Researcher: A leucine on the target's helical face sits cradled by nanobody side chains. The target is a PadR family transcriptional regulator from Microtetraspora, possibly just one domain of it.

Target sequence: MWEPKNLLSPCLLLLLGERPDHGYELVRRLRPLGIVDGDTSTVYRTLRSLERHGCLCSDWAPSGTGPARRVYRITAKGQAELLSWLGTLEETRRRLDYYMRRLAPLIENRRSHPDGV

Starting nanobody: QVQLVESGGGLVQAGGSLRLSCAASGRTFSIKVMGWFRQAPGKEREIVGAIVVKIDKSYYADSVRGRVTISRDYAQNTVYLQMNSLKPEDTAVYYCAAVTPSNSDDDDIPDTTVYWGQGTQVTVSS

The predicted pose of the binder on its target:
């Protein structure tokens, strides 16, 4: 359990917690987070699921130069869910930090005999 | 089953301070996060701040950062929201929330349950 399952949902809640946005911009905003399942069709499916469960809501907004776009925003239920993920992620980070601190000596012990010494 | 009761709301002058309390009862050992939300007239409910119980760490919305503090009474299951330098835009109903694990088998449903208190009114006059 070193990586939480389905990181896409909490990442979308995070991005929408920062500001409301439409789906194609969310796909772009996900790229720096390195989400494996962040392709366009999966993102839109996940957005619809989060809305169906009451974690998001959406409305059509004018785009200025093209067809109206569906803009998503986080609900209070979605914010509560994001807070639960915050707790989970902090615990995982602390476990990973502990693991990494213990891993480093094992690697150095395997290199205890550098060539030329 | 978690029950939450807020108290401490009231009328206060701009620049003043107010301390809200949230008493939790029931299966309180399962609470992962306790938070404070607010809803101003004609607006949606928004987060004010939260505490992650297991690590005792607090997080705050930008709109209130530096003006509010969340603390816990470790002897009781009570969480406080200390609000300072209050502004008229802080006028809202303030809700306590508790986030607990869910026992749902459905992967499409969030794996937490959120309990809300009844709310306490805070009014900040100019």
């Amino acid at each position: 359990m070193w990586e939480p399952k389905n990181l896409l949902s909490p990442c979308l809640l995070l991005l929408l917690g920062e500001r409301p946005d439409h789906g194609y911009e969310l796909v772009r905003r996900l790229r720096p987070l390195g989400i494996v399942d962040g392709d366009t069709s999966t993102v839109y499916r996940t957005l619809r699921s989060l809305e169906r469960h009451g974690c998001l809501c959406s409305d059509w907004a004018p785009s200025g130069t093209g067809p109206a776009r569906r803009v998503y925003r986080i609900t209070a239920k979605g914010q509560a869910e994001l807070l639960s993920w915050l707790g989970t992620l902090e615990e995982t980070r602390r476990r990973l930090d502990y693991y990494m601190r213990r891993l480093a000596p094992l690697i150095e012990n395997r290199r205890s005999h550098p060539d030329g010494v | 089953q978690v029950q939450l009761v807020e108290s401490g709301g009231g009328l206060v002058q701009a620049g003043g301070s107010l301390r809200l309390s949230c008493a939790a009862s029931g299966r309180t050992f399962s609470i992962k996060v306790m938070g404070w939300f607010r809803q101003a007239p004609g607006k949606e409910r928004e987060i004010v701040g939260a505490i992650v119980v297991k690590i005792d760490k607090s997080y705050y919305a930008d709109s209130v950062r530096g003006r509010v503090t969340i603390s816990r009474d470790y002897a009781q299951n009570t969480v406080y929201l200390q609000m300072n330098s209050l502004k008229p835009e802080d006028t809202a109903v303030y809700y306590c929330a508790a986030v607990t694990p869910s026992n749902s088998d459905d992967d499409d449903i969030p794996d937490t349950t959120v309990y809300w208190g009844q709310g306490t009114q805070v009014t900040v006059s100019s």

Numbering runs sequentially along each chain, with no antibody scheme. How do the two meet?

Modeller: All structures and outcomes here are predictions, with no affinity measurements behind them. That leucine is the target's Leu83, surrounded by the binder's Val33, Phe37, Ile47 and Ala50. CDR2 reaches along the helix to the target's Glu90 and Glu91, while CDR3 lies by its Ala80, Glu81 and His53. Each step mutates the parent sequence, the best binder so far, and only a predicted gain is carried forward.

Researcher: What happens with Lys32Asn in CDR1 and Val99Arg in CDR3?

Modeller: The pair is predicted to be deleterious. Lys32 hydrogen-bonds to the target's Ser84 and Thr88, and Val99 rests on its Ala80 and Ser84. The mutant has no reliable pose, so I can only infer that asparagine is too short or arginine too large and charged.

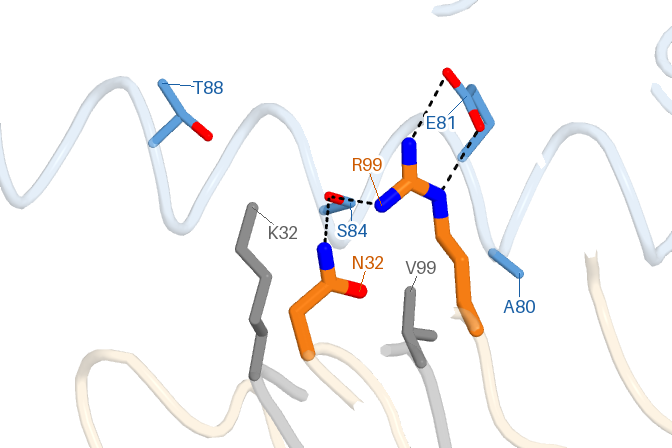
Lys32Asn and Val99Arg near the target's Ala80, Ser84 and Thr88, with old side chains gray, new ones orange and target residues blue. Here and below, any dashes link polar atoms that lie close in one sampled model; the text counts only contacts that most of the models share.

Researcher: And Asp108Tyr with Asp111Asn, both in CDR3?

Modeller: That step is predicted to be neutral. Position 108 trades a glancing contact with the target's Ser49 for a backbone hydrogen bond to its Ser9. Position 111, previously free, just brushes Glu81. The binder's Phe37 loses Leu83, perhaps offsetting any benefit.

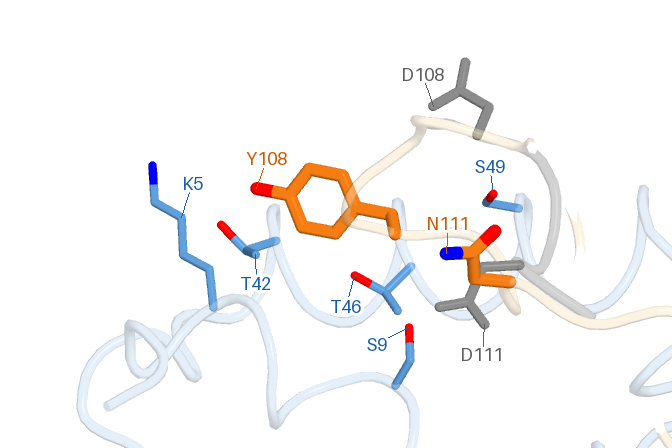
Asp108Tyr and Asp111Asn near the target's Ser9 and Ser49, with the old binder overlaid on the new pose.

Researcher: What about Asp108Gly with Ile109Gln?

Modeller: They are predicted to be tolerated, with no real change. Glycine gives up the faint touch on the target's Ser49. Glutamine replaces isoleucine's packing on the target's His53 with a hydrogen bond to Ser9, apparently an even exchange.

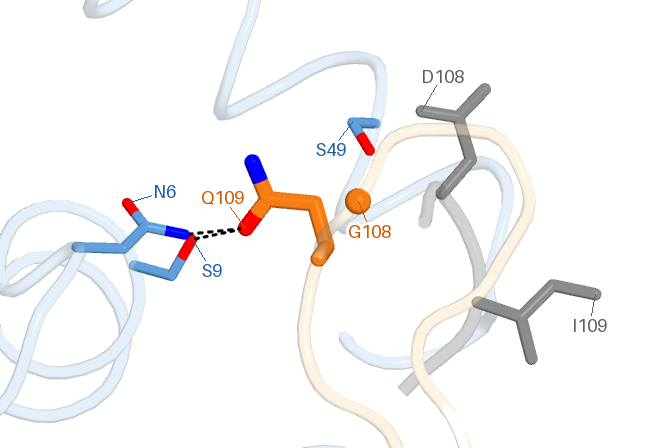
Asp108Gly and Ile109Gln near the target's Ser9 and Ser49, with the old binder superimposed on the new pose.

Researcher: How do Ile55Met in CDR2 and Thr112Val in CDR3 fare?

Modeller: Affinity is expected to stay about level. Methionine lies against the target's Glu90 and Arg94, as isoleucine does. Valine swaps threonine's hydrogen bond to Glu81 and contact with Ser84 for packing on Glu81, and the binder's Pro110 picks up Trp85. That hydrogen bond seems replaceable.

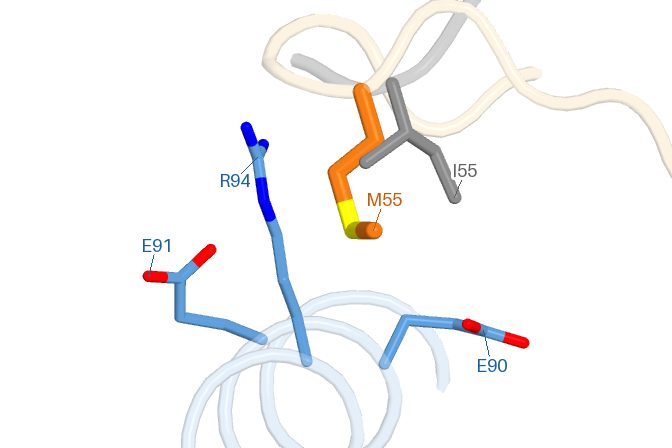
Ile55Met beside the target's Glu90, Glu91 and Arg94.

Researcher: What do Val52Ile in CDR2 and Val99Ile do?

Modeller: They give a predicted gain and enter the parent sequence. Ile52 keeps the target's Leu86 and Gly87 and also reaches Glu90. Ile99 keeps Ala80 and Ser84 and adds Leu83, while the binder's Thr112 now packs against Glu81. An extra carbon apiece probably fills space along the helix, though I cannot divide the credit.

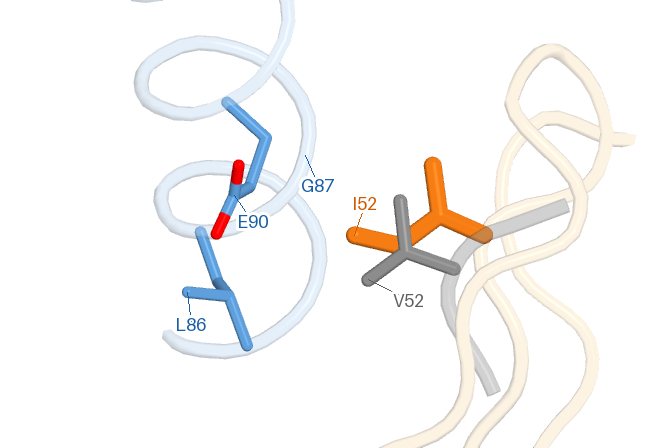
Val52Ile beside the target's Leu86, Gly87 and Glu90.

Researcher: Take Tyr59Leu in CDR2 with Asp107Tyr in CDR3.

Modeller: This is expected to reduce affinity. Tyr59 lies against the target's Leu86 and Glu90 and hydrogen-bonds to the latter; leucine, with no hydroxyl, keeps only Leu86. Position 107 loses a marginal contact with the target's Asn6. The binder's Phe37, Ile52 and Pro110 also shed contacts, suggesting wider loosening.

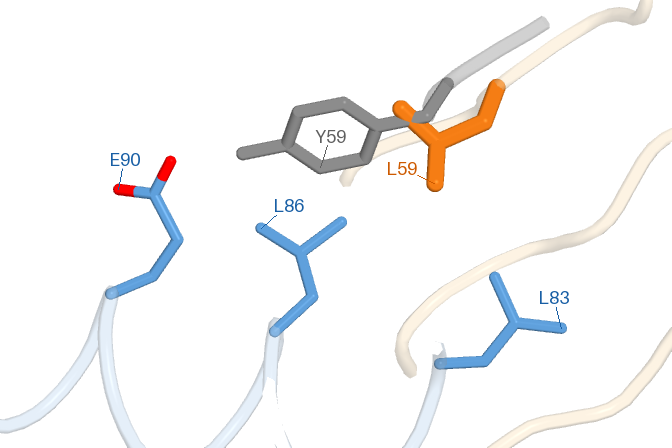
Tyr59Leu with the target's Leu83, Leu86 and Glu90.

Researcher: And Tyr59Gly with Asp106Glu in CDR3?

Modeller: The predicted loss is large. Glycine loses both Leu86 and Glu90 on the target, and the binder's Phe37 comes away from Gln79 and Leu83. Position 106 has no stable contact either way, so the missing ring is the likelier cause, consistent with leucine's milder result.

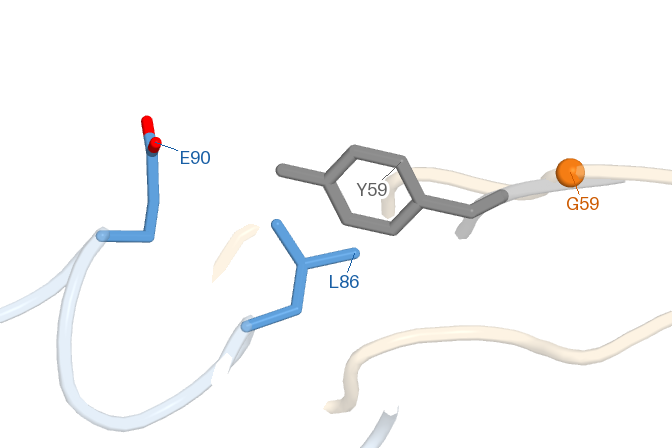
Tyr59Gly opposite the target's Leu86 and Glu90.

Researcher: What follows from Ile52Thr and Thr112Asn?

Modeller: The combination is predicted to be damaging. Smaller, polar Thr52 only grazes the target's Gly87, abandoning Leu86 and Glu90. Asn112 keeps threonine's bonds to Glu81 and adds one to Ser84. The lost packing may outweigh that extra hydrogen bond, or asparagine may itself fit poorly.

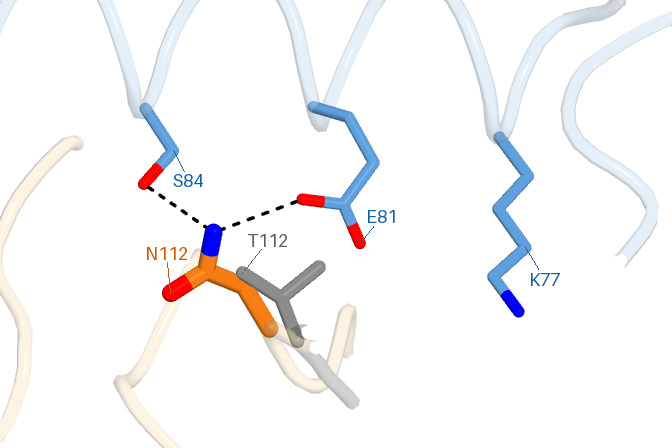
Thr112Asn with the target's Lys77, Glu81 and Ser84.

Researcher: How about Thr112Arg with Val114Thr, also in CDR3?

Modeller: They are expected to reduce affinity sharply. Thr112 bonds to the target's Glu81, and Val114 covers its Ala80. No trustworthy pose emerges for the mutant. Arginine might seem a natural partner for glutamate, but it may be too long here, and threonine puts a hydroxyl against a nonpolar spot.

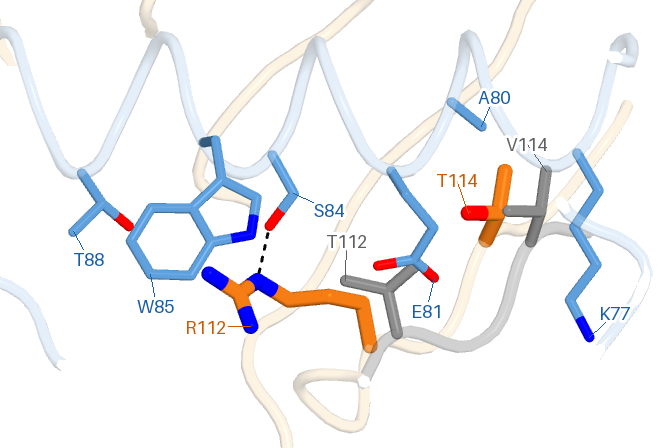
Thr112Arg and Val114Thr near the target's Ala80, Glu81 and Ser84.

Researcher: What is the outcome for Asp108Glu with Thr112Pro?

Modeller: A predicted loss. Position 108 keeps the backbone hydrogen bond to the target's Ser9 seen in this parent sequence and adds one to Asn6. Pro112 still touches Glu81 but forms no hydrogen bonds with it. Proline lacks a backbone NH and constrains the loop, which may be the cost.

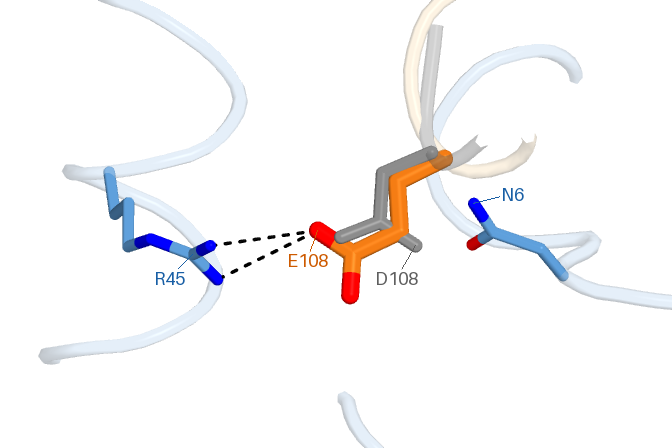
Asp108Glu near the target's Asn6 and Arg45.

Researcher: And Lys32Thr with Pro110Phe in CDR3?

Modeller: These are predicted to be deleterious. Threonine loses lysine's hold on the target's Ser84 and Thr88, presumably for lack of reach. Phe110 merely skims Glu81, whereas proline sits against both Ser9 and Glu81. The binder's Ile109 also leaves the target's Ser49.

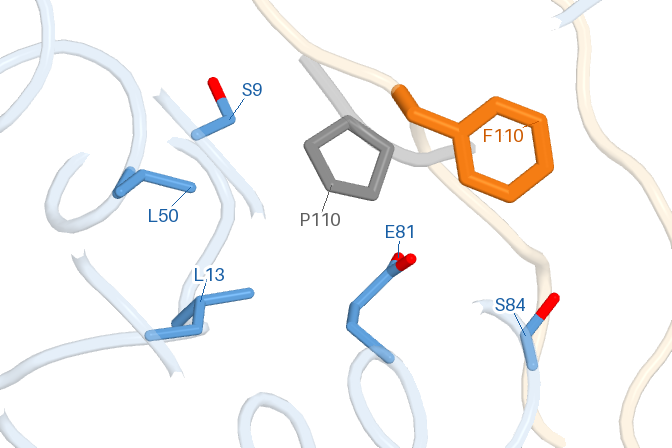
Pro110Phe with the target's Ser9, Leu50 and Glu81.

Researcher: What about Asn103Pro and Ile109Phe, both in CDR3?

Modeller: This step is predicted to be beneficial, and both join the parent sequence. Phe109 retains the target's Leu50 and His53, drops Ser49, and gains Cys55 and Glu81. The broad ring seems to span this partly hydrophobic patch well, although the binder's Arg45, Pro110 and Thr112 lose some packing. Position 103 makes no lasting contact before or after, but proline could help by stiffening the loop.

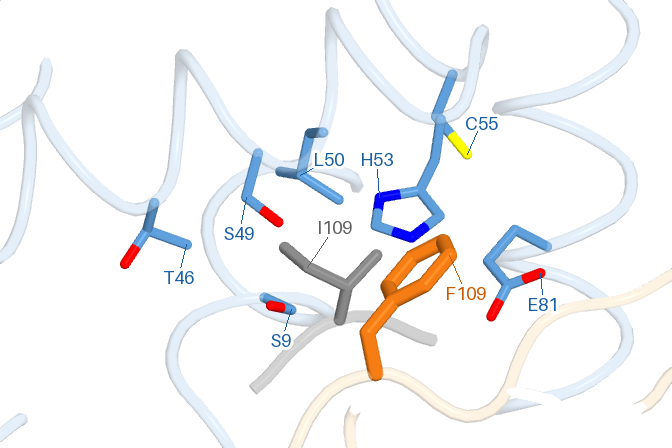
Ile109Phe among the target's Leu50, His53, Cys55 and Glu81.

Researcher: How does Val33Leu in CDR1 do with Asp106Thr?

Modeller: Affinity is expected to fall. Leu33 contacts the target's Leu83 as valine does, but neighbouring Lys32 on the binder loses its bonds to Thr88 and the Ser84 backbone. The larger side chain may nudge CDR1 out of place. Thr106 also gives up a light touch on the target's Ser49.

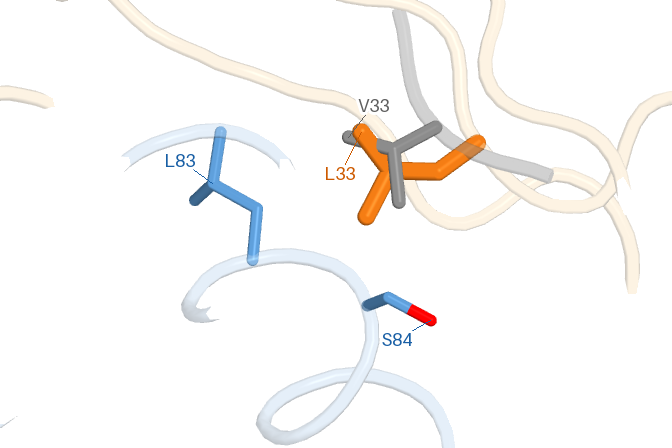
Val33Leu beside the target's Leu83 and Ser84.

Researcher: And Phe109Tyr with Thr112Asn?

Modeller: That is a predicted loss. Tyrosine only brushes the target's Asn6 and Leu50, losing phenylalanine's seat, which may have no room for a hydroxyl. Asn112 bonds to Glu81 and Ser84 but drops threonine's backbone bond to Lys77. The binder's Lys32 also loses contacts, so the blame may be shared.

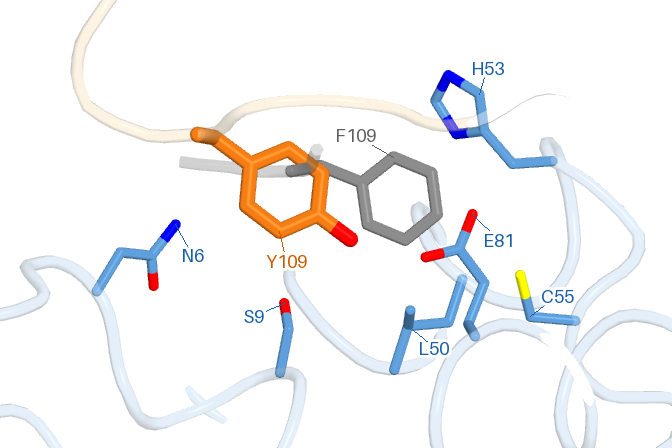
Phe109Tyr near the target's Leu50, His53, Cys55 and Glu81.

Researcher: What comes of Asp111Pro with Thr112Arg?

Modeller: They are predicted to be severely damaging. In this parent sequence, Asp111 forms a salt bridge with the target's Lys77, and Thr112 bonds to Lys77 and Glu81. The mutant cannot be placed with confidence. Proline removes the bridging charge, and a second large loss involving Arg112 casts suspicion on its bulk or charge.

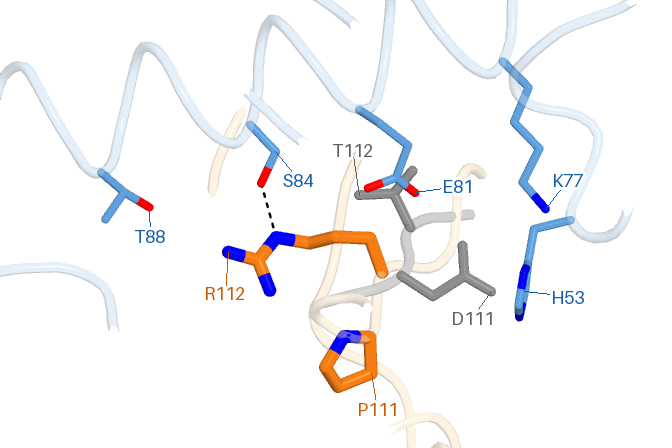
Asp111Pro and Thr112Arg near the target's Lys77, Glu81 and Ser84.

Researcher: Consider Ala50Leu in CDR2 with Ile99Met.

Modeller: A large loss is predicted. Leu50 adds the target's Ala80 to alanine's contact with Leu83, while Met99 keeps Ala80 but leaves Leu83 for Glu81. The binder's Lys32 loses hydrogen bonds too. I infer crowding around the target's Leu83, where greater hydrophobic bulk need not fit better.

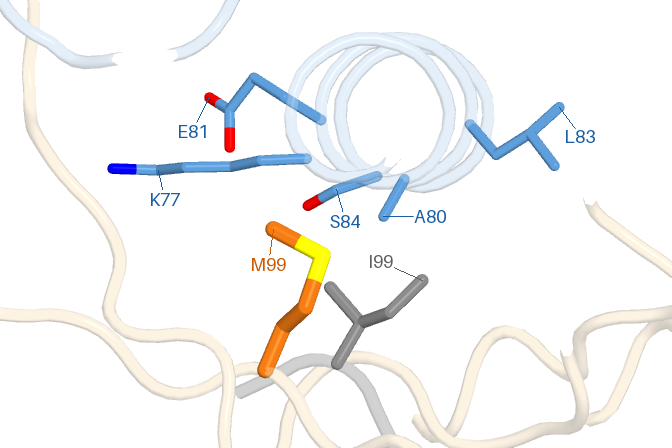
Ile99Met with the target's Ala80, Glu81 and Leu83.

Researcher: What about Lys32Arg with Ile99Leu?

Modeller: The pair is expected to reduce affinity. Arginine keeps the charge but none of lysine's contacts with the target's Ser84 and Thr88, so shape probably matters. Leu99 keeps Ala80 but trades Leu83 for Ser84, and the binder's Thr112 loses its bond to Lys77.

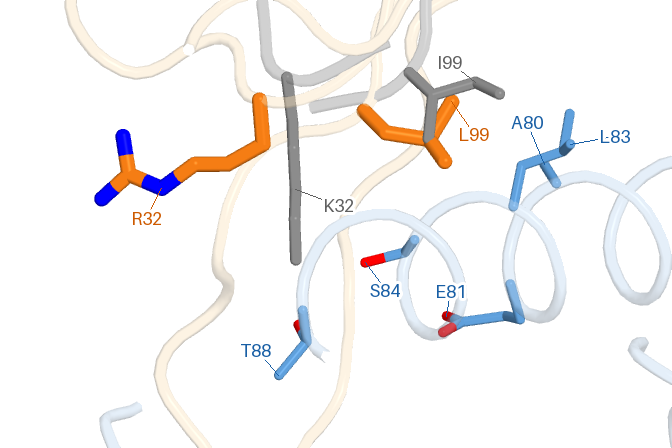
Lys32Arg and Ile99Leu near the target's Leu83, Ser84 and Thr88.

Researcher: And Pro110Lys with Thr112Ile?

Modeller: They are predicted to be advantageous, and both are kept. Lys110 rests on the target's Trp85, as proline does in the parent sequence. Ile112 exchanges hydrogen bonds to Lys77 and Glu81 for packing on Ala80 and Glu81, while the binder's Ile52 loses Leu86. A branched hydrophobic residue plausibly suits 112, in keeping with valine's tolerance, but neither mutation is tested alone.

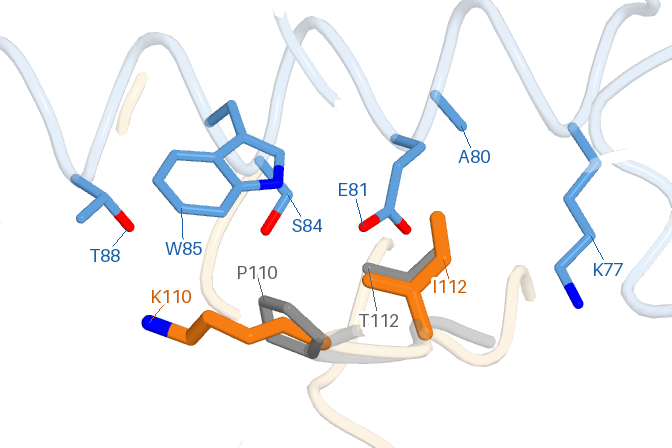
Pro110Lys and Thr112Ile near the target's Ala80, Glu81 and Trp85.

Researcher: Which design is best overall?

Modeller: That one, carrying Val52Ile, Val99Ile, Asn103Pro, Ile109Phe, Pro110Lys and Thr112Ile. Its predicted gain over the start is large, and the modelled interface is moderately confident.

Final nanobody: QVQLVESGGGLVQAGGSLRLSCAASGRTFSIKVMGWFRQAPGKEREIVGAIIVKIDKSYYADSVRGRVTISRDYAQNTVYLQMNSLKPEDTAVYYCAAITPSPSDDDDFKDITVYWGQGTQVTVSS

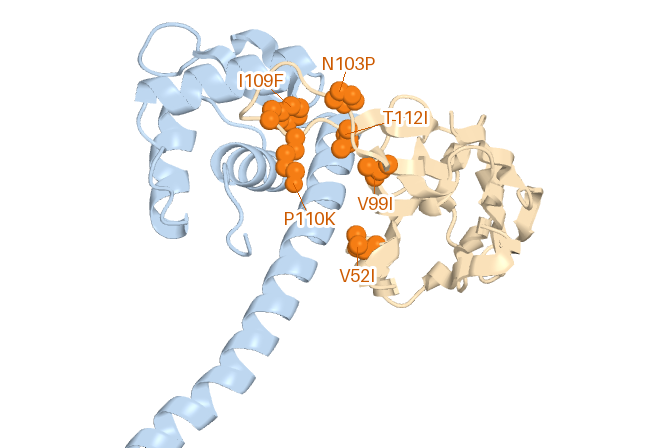
The whole final complex, target pale blue and binder pale orange, with side chains that differ from the start as orange spheres.

Researcher: So what does this target want from a binder?

Modeller: The predictions favor closely fitted hydrophobic side chains along its helix. The target's Ala80 and Leu83 are covered by the binder's Val33, Phe37, Ile47, small Ala50 and branched Ile99, with Ile52 over Gly87 and Ile112 against Ala80 and Glu81. Phenylalanine at binder position 109 suits the target's Leu50, His53 and Cys55.

They also favor keeping the binder's polar anchors: Lys32 for the target's Ser84 and Thr88, Tyr59 for Leu86 and Glu90, and Asp111 for Lys77. The binder's Lys54 and Lys57 pair with Glu91 and Glu90, though neither is varied.

Mutations come in pairs, so individual blame is inferred. Still, the predictions argue against replacing the binder's Lys32 or Tyr59, enlarging 33 or 50, putting threonine at 52 or tyrosine at 109, using arginine, methionine or leucine at 99, and placing arginine, asparagine or proline at 112.